Substitutions in a minibinder against a DUF4864 domain-containing protein

The target is a DUF4864 domain-containing protein from Alphaproteobacteria.

Target sequence: MIRLIAVFFLSMSTLLFADEKADIQSTISDQLRAFASDNFIEAFTHASPGIKDIFGTVENFSNMVKKGYPMVWRYNNFEFLNLEETPQGYSQIVRITDQNDKLFLLKYFMKNVAGIWKISGVSIIETSDFSA

Starting binder sequence: EEDFFDLLGEEDPEQAEEFRRLIEAARESDDREEKARLLRELWRRLYAFVEDPSEADAELVRLLFSVMIQIRDQ

The two are predicted to dock like this:
């Protein structure tokens, strides 16, 4: 009886032995694809509680993205580069090619929230350094 | 954040002073709900100010976002 319940529970539960890298990259790619599809409701779900507190609504969040980070909204492709551990979680470098073929290096700050990786911040790096 | 005030001050020094006051109020607040309200007011004001998709406007947005995250994380 107990063994059958335990086997049944394990087989029914989606025990995800998450590779932190794979989960982090899945969160970022899911948000990027949601942006590209104008699914801002889904895109907002990948933001951390702190980001949600800052913006309050999907509309405020999406307006910030369109104005400040249009390369995550309208892009040709993206590529995951370095993943580094930080005191608050991880940072993931993402290279994005926008629809004008301009390259951006973005640092995604990632935080684990109740077992799920969320985006807690984004900054652009090295866009002004190309002249060297 | 001095880059934010410098960039905004080039366009509208009076607005830069108003943003400075709001940012200081948000940093000093010990009430999570008031802090969040002040941060949302900062964004509302900047969004109303930035109308065109210029590089400078996008930089203002990114600089303010960085400041807002910093304040949230203190």
């Amino acid at each position: 009886m107990i063994r059958l319940i335990a086997v049944f529970f394990l087989s029914m539960s989606t025990l995800l032995f998450a590779d932190e890298k794979a989960d982090i990259q899945s969160t970022i790619s899911d948000q990027l694809r949601a942006f590209a599809s104008d699914n801002f409701i889904e895109a907002f779900t990948h933001a951390s509680p702190g980001i949600k507190d800052i913006f309050g609504t999907v509309e405020n969040f999406s307006n910030m993205v369109k104005k400040g980070y249009p390369m995550v909204w309208r892009y040709n492709n993206f590529e995951f580069l370095n993943l580094e551990e930080t005191p608050q979680g991880y940072s993931q470098i993402v290279r994005i090619t926008d629809q004008n073929d301009k390259l951006f290096l973005l640092k995604y700050f990632m935080k684990n929230v109740a077992g799920i990786w969320k985006i807690s911040g984004v900054s652009i790096i090295e866009t002004s350094d190309f002249s060297a | 954040e001095e880059d934010f005030f410098d960039l905004l001050g080039e366009e509208d020094p009076e607005q830069a002073e108003e943003f400075r006051r709001l940012i200081e109020a948000a940093r000093e607040s010990d009430d999570r709900e008031e802090k969040a309200r002040l941060l949302r007011e900062l964004w509302r004001r900047l969004y109303a100010f930035v109308e065109d998709p210029s590089e400078a406007d996008a930089e203002l947005v990114r600089l303010l976002f960085s400041v807002m995250i910093q304040i949230r994380d203190q």

Every binding outcome here, like the structure behind it, is computed rather than measured.

Does the binder variant Y47E with E51Y retain, exceed or fall short of the starting sequence's binding?

Prediction: It retains it. In binder helix 3, Y47 rests against target N63 and K67, whereas E47 hydrogen-bonds to N63. In the next loop, the backbone hydrogen bond to target K67 passes from binder position 51 to V50, so new contacts may offset lost ones. The starting binder remains the parent sequence.

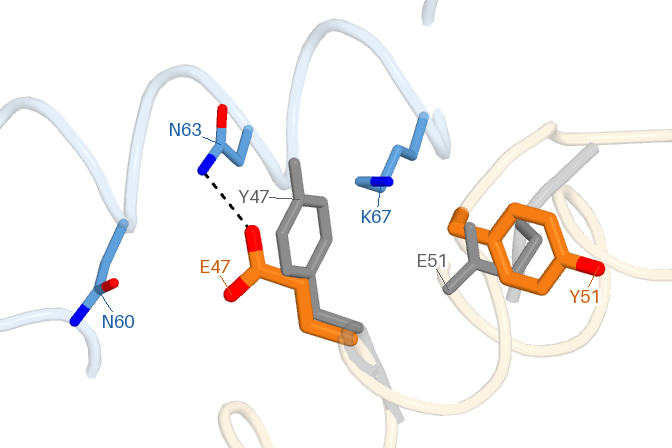
Y47E and E51Y near target N60, N63 and K67, with old side chains gray, new ones orange and target residues blue. The close-ups each come from a single predicted structure, whose polar contacts are dashed; some don't hold up in repeat predictions, and the text doesn't count them.

What does M68L do to the interaction with the target?

Prediction: It tightens the interaction. In binder helix 4, M68 touches target I54 and F55, while L68 touches only I54. The shorter, branched leucine may fit this hydrophobic spot more neatly than flexible methionine. M68L joins the parent sequence.

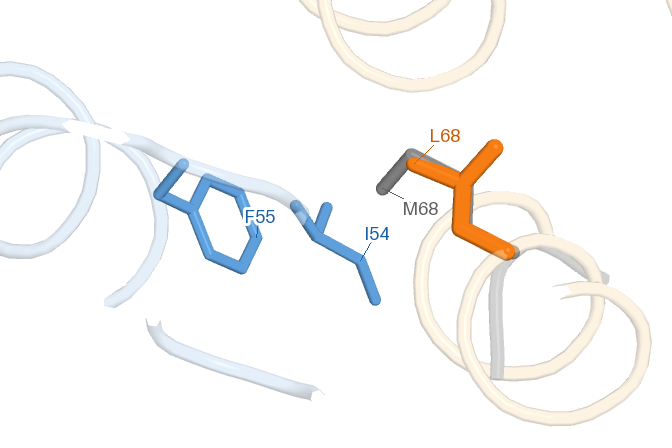
M68L beside target I54 and F55.

Judge the variant R32Y with R72I: does binding drop?

Prediction: No, it climbs. Binder R32, in helix 3, has no stable contact in the parent sequence, but Y32 lies against target D53 and hydrogen-bonds to it. In helix 4, I72 gives up arginine's salt bridge to D53 and keeps target G50 and I54, which suit a nonpolar side chain. Binder A36 also gains contact with target D53, while binder L39 meets target I54 and binder R40 bonds to its backbone. Neither substitution can be credited alone, and both are carried forward.

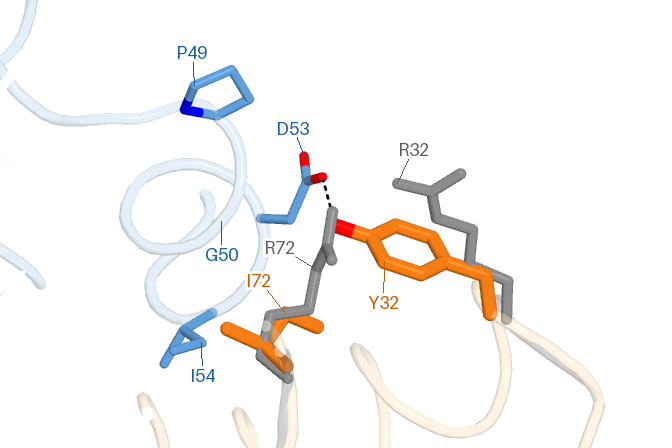
R32Y and R72I with target P49, G50, D53 and I54.

Does R44E with E59R disrupt the binder's association with the target?

Prediction: No, association is essentially unaffected. In binder helix 3, E44 adds a hydrogen bond to target N60 where arginine had no lasting partner. Position 59, in helix 4, makes no regular contact either way. Neither substitution is kept.

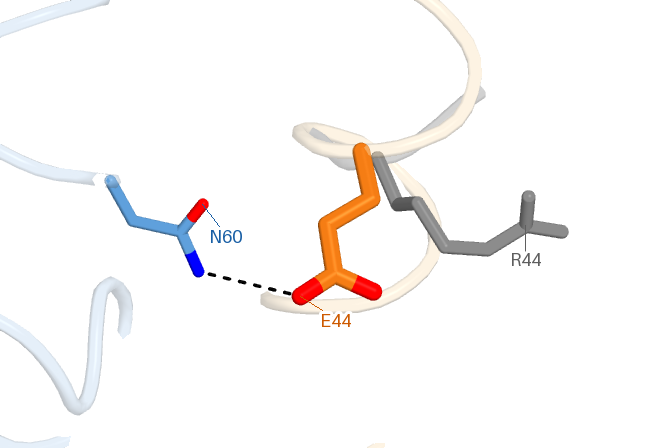
R44E beside target N60.

Does L42S with R44E retain, exceed or fall short of the parent sequence's binding?

Prediction: It retains it. Binder E44 again bonds to target N60, and binder R40 gains contact with target G56. Neither leucine nor serine at position 42 of helix 3 engages the target, which may explain the tolerance. The parent sequence stands.

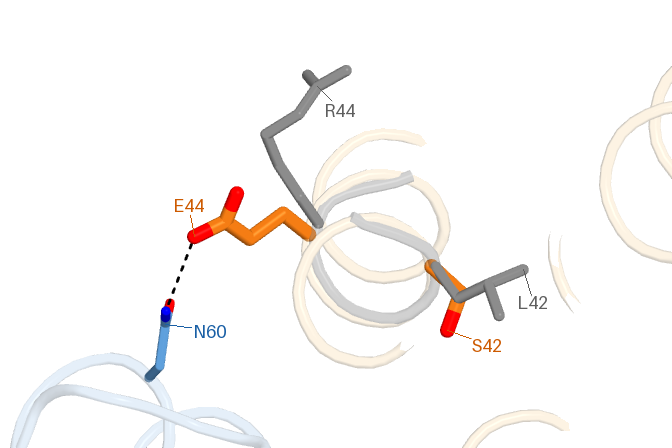
L42S and R44E, shown with target N60.

What does V61Q with R62T do to the interaction?

Prediction: It loosens it greatly. In binder helix 4, V61 nestles against target M64, K67 and G68, which polar Q61 only grazes. Binder T62 still meets target G68 and Y69, but lacks arginine's hydrogen bond to the G68 backbone and its reach to target I124. Several helix 3 contacts also disappear. Either substitution could be responsible, and both are discarded.

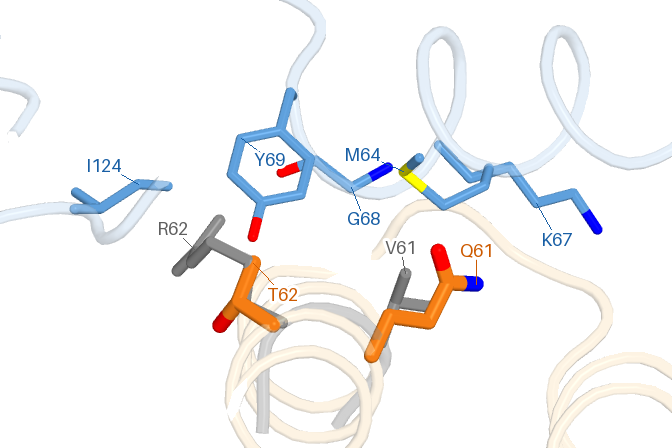
V61Q and R62T with target M64, K67, G68, Y69 and I124.

Judge the variant E51I with L68R: does binding drop?

Prediction: Yes, it drops sharply. The variant cannot be placed reliably on the target, so its contacts are unknown. In the parent sequence, loop residue E51 only brushes target K67, while L68 sits against target I54. A long, charged arginine at that hydrophobic contact is the likelier cause, though it is not tested alone. Neither substitution is kept.

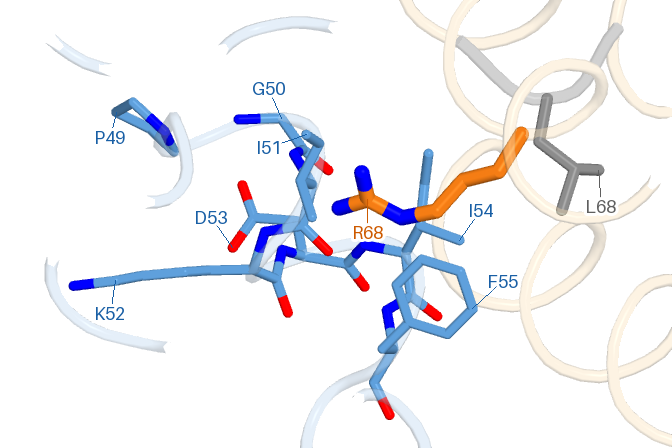
L68R laid onto the parent's pose, beside target residues P49 through F55.

Does R40W with I72Q disrupt association?

Prediction: Yes, association is severely disrupted. In binder helix 3, R40 hydrogen-bonds to the backbone of target D53 and I54. W40 keeps the D53 bond and lies on target F55 and G56, but leaves I54. Polar binder Q72 keeps target I54 and loses G50, and the binder's aromatic contacts rearrange. The cost could arise at either position, and the parent sequence stays.

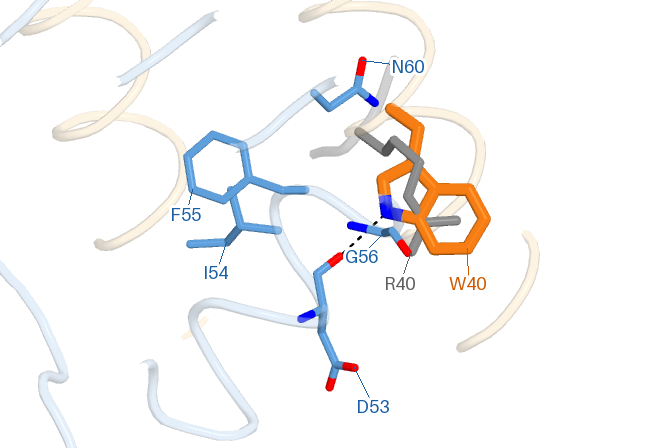
R40W with target D53, I54, F55, G56 and N60.

Does Y47L with V61W retain, exceed or fall short of the parent sequence's binding?

Prediction: It falls far short. Binder L47 loses tyrosine's packing against target N63 and K67 and only skims N60. Binder W61 holds target M64 and K67 but loses G68, and binder W43 parts from target N60 and N63. Shrinking one side chain while enlarging another plausibly spoils the fit. Both substitutions are discarded.

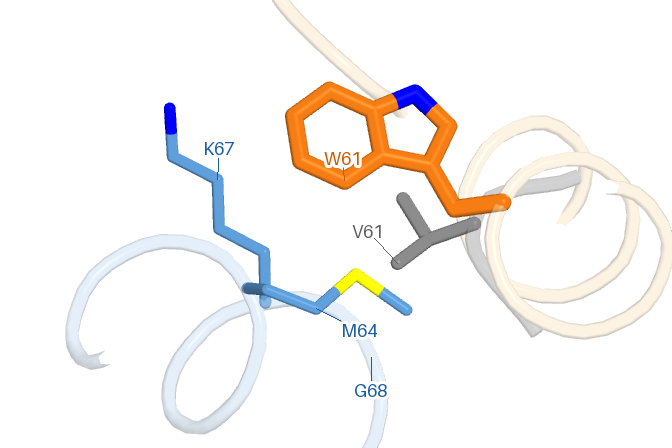
V61W with target M64, K67 and G68.

What does R44E alone do to the interaction?

Prediction: Nothing notable; the interaction holds. Binder E44 once more makes the hydrogen bond to target N60 that arginine lacks. Such a bond may merely replace one to water. R44E is not adopted.

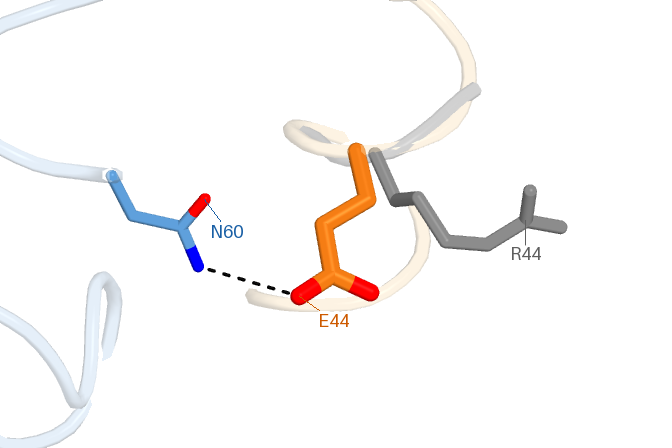
R44E next to target N60.

Judge the variant L38I with D52E: does binding drop?

Prediction: No, it holds steady. Binder positions 38, in helix 3, and 52, in the loop, have no persistent target contact before or after these conservative changes. The parent sequence is unchanged.

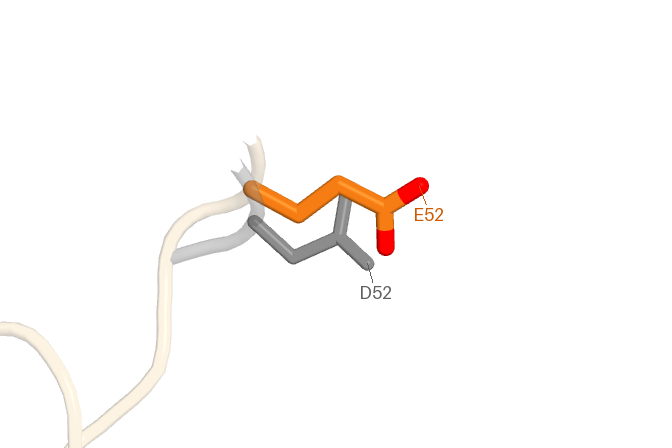
D52E, with no target residue close enough to draw.

Does Y47F disrupt association?

Prediction: Yes, association is severely disrupted. Binder F47 lacks only the hydroxyl, and its ring keeps target N63 and K67 while adding N60 and M64. However, binder R40 loses its hold on target I54, and binder W43 trades target N63 for I54. Since glutamate is tolerated here alongside E51Y, a polar tip at position 47 may help seat helix 3, though the contacts do not show how. Tyrosine stays.

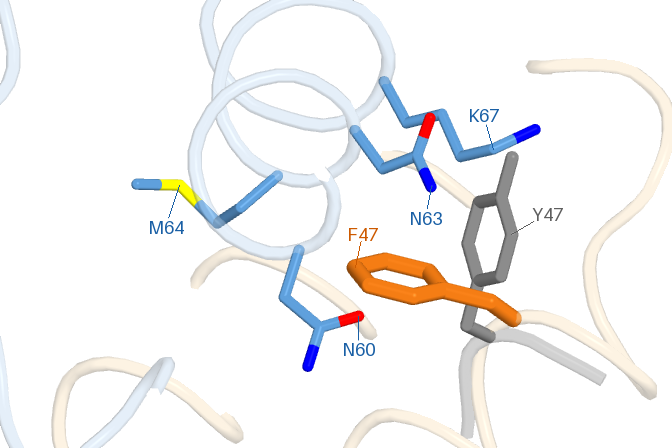
Y47F with target N60, N63, M64 and K67.

Does I69V retain, exceed or fall short of the parent sequence's binding?

Prediction: It retains it. In binder helix 4, I69 presses on target I51, whereas the smaller valine only brushes target I51, I54 and S120. Binder F65 gains contact with target G121, perhaps compensating. Isoleucine stays.

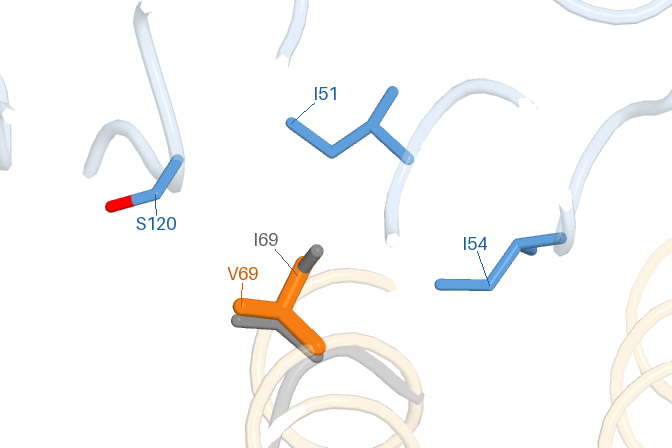
I69V with target I51, I54 and S120.

What does S29E do to the interaction?

Prediction: Nothing notable; the interaction holds. This binder loop position has no stable target partner as serine or glutamate, so the added charge probably goes unfelt. S29E is not kept.

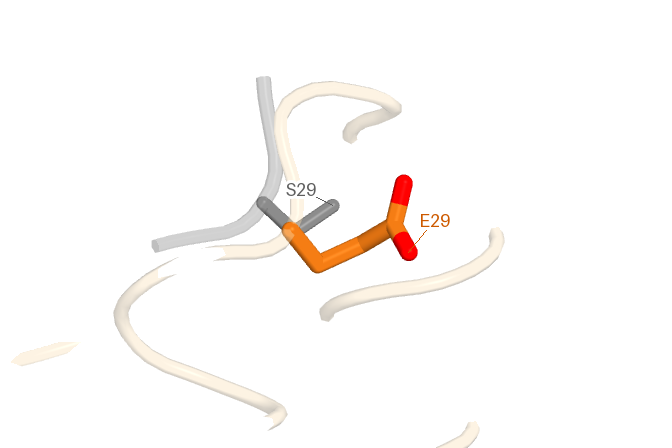
S29E, with no target residue near enough to show.

Judge the variant L46F with V67I: does binding drop?

Prediction: Yes, it drops. Neither binder position, in helices 3 and 4, engages the target before or after. Yet binder A36 loses target D53, binder W43 loses target N63, and binder R40 loses its bond to target I54. The larger side chains may shift the binder's own helices, an indirect effect the contacts cannot confirm. Both are discarded.

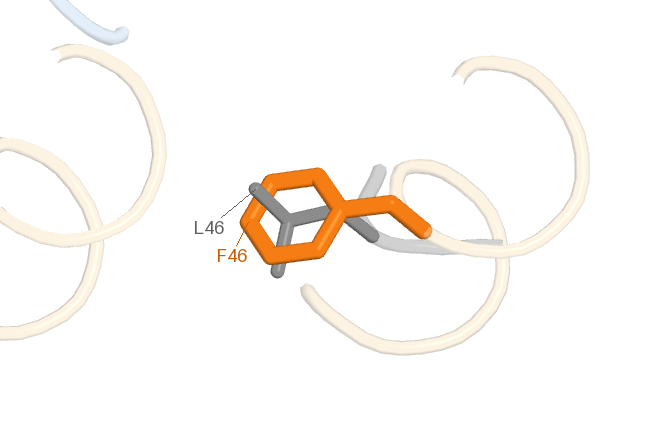
L46F, with no target residue close enough to draw.

Does R62Y with D73E disrupt association?

Prediction: Yes, association is disrupted. Binder Y62 keeps target Y69 and I124 but loses both the packing and the backbone hydrogen bond at G68. In helix 4, where D73 makes only glancing contacts, E73 gains a hydrogen bond to target S48, a salt bridge to K111 and packing against S120. These gains seem outweighed by the losses at position 62 and by contacts lost at binder A36 and W43. Neither substitution is kept.

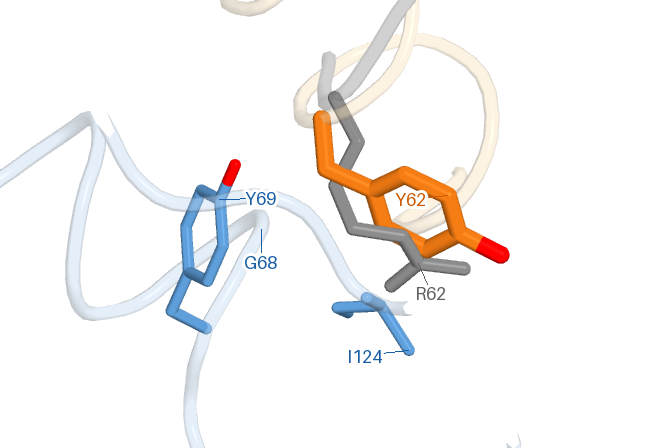
R62Y with target G68, Y69 and I124.

The best design overall carries R32Y, M68L and R72I. It is predicted to bind far better than the starting sequence, with a confidently modelled interface.

Final binder sequence: EEDFFDLLGEEDPEQAEEFRRLIEAARESDDYEEKARLLRELWRRLYAFVEDPSEADAELVRLLFSVLIQIIDQ

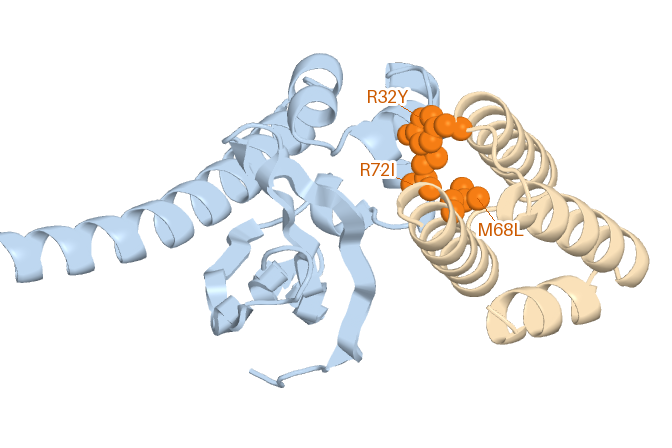
The final complex, with the target pale blue, the binder pale orange and side chains that differ from the start as orange spheres.

The predictions favor a binder whose helices 3 and 4 cover the target's hydrophobic I51, I54, F55 and M64. Aromatic W43 and F65 do this alongside branched nonpolar residues at binder positions 39, 61, 68, 69 and 72. They also favor binder Y32 against target D53, binder Y47 against target N63 and K67, and arginines at binder positions 40 and 62, long enough to pack while hydrogen-bonding to the target backbone.

The predictions argue most directly against phenylalanine at binder position 47. Paired substitutions also caution against arginine at 68, glutamine at 61 or 72, tryptophan at 61, leucine at 47, replacing R40 or R62, and enlarging positions 46 and 67. Extra polar contacts, as at position 44, bring no clear predicted gain.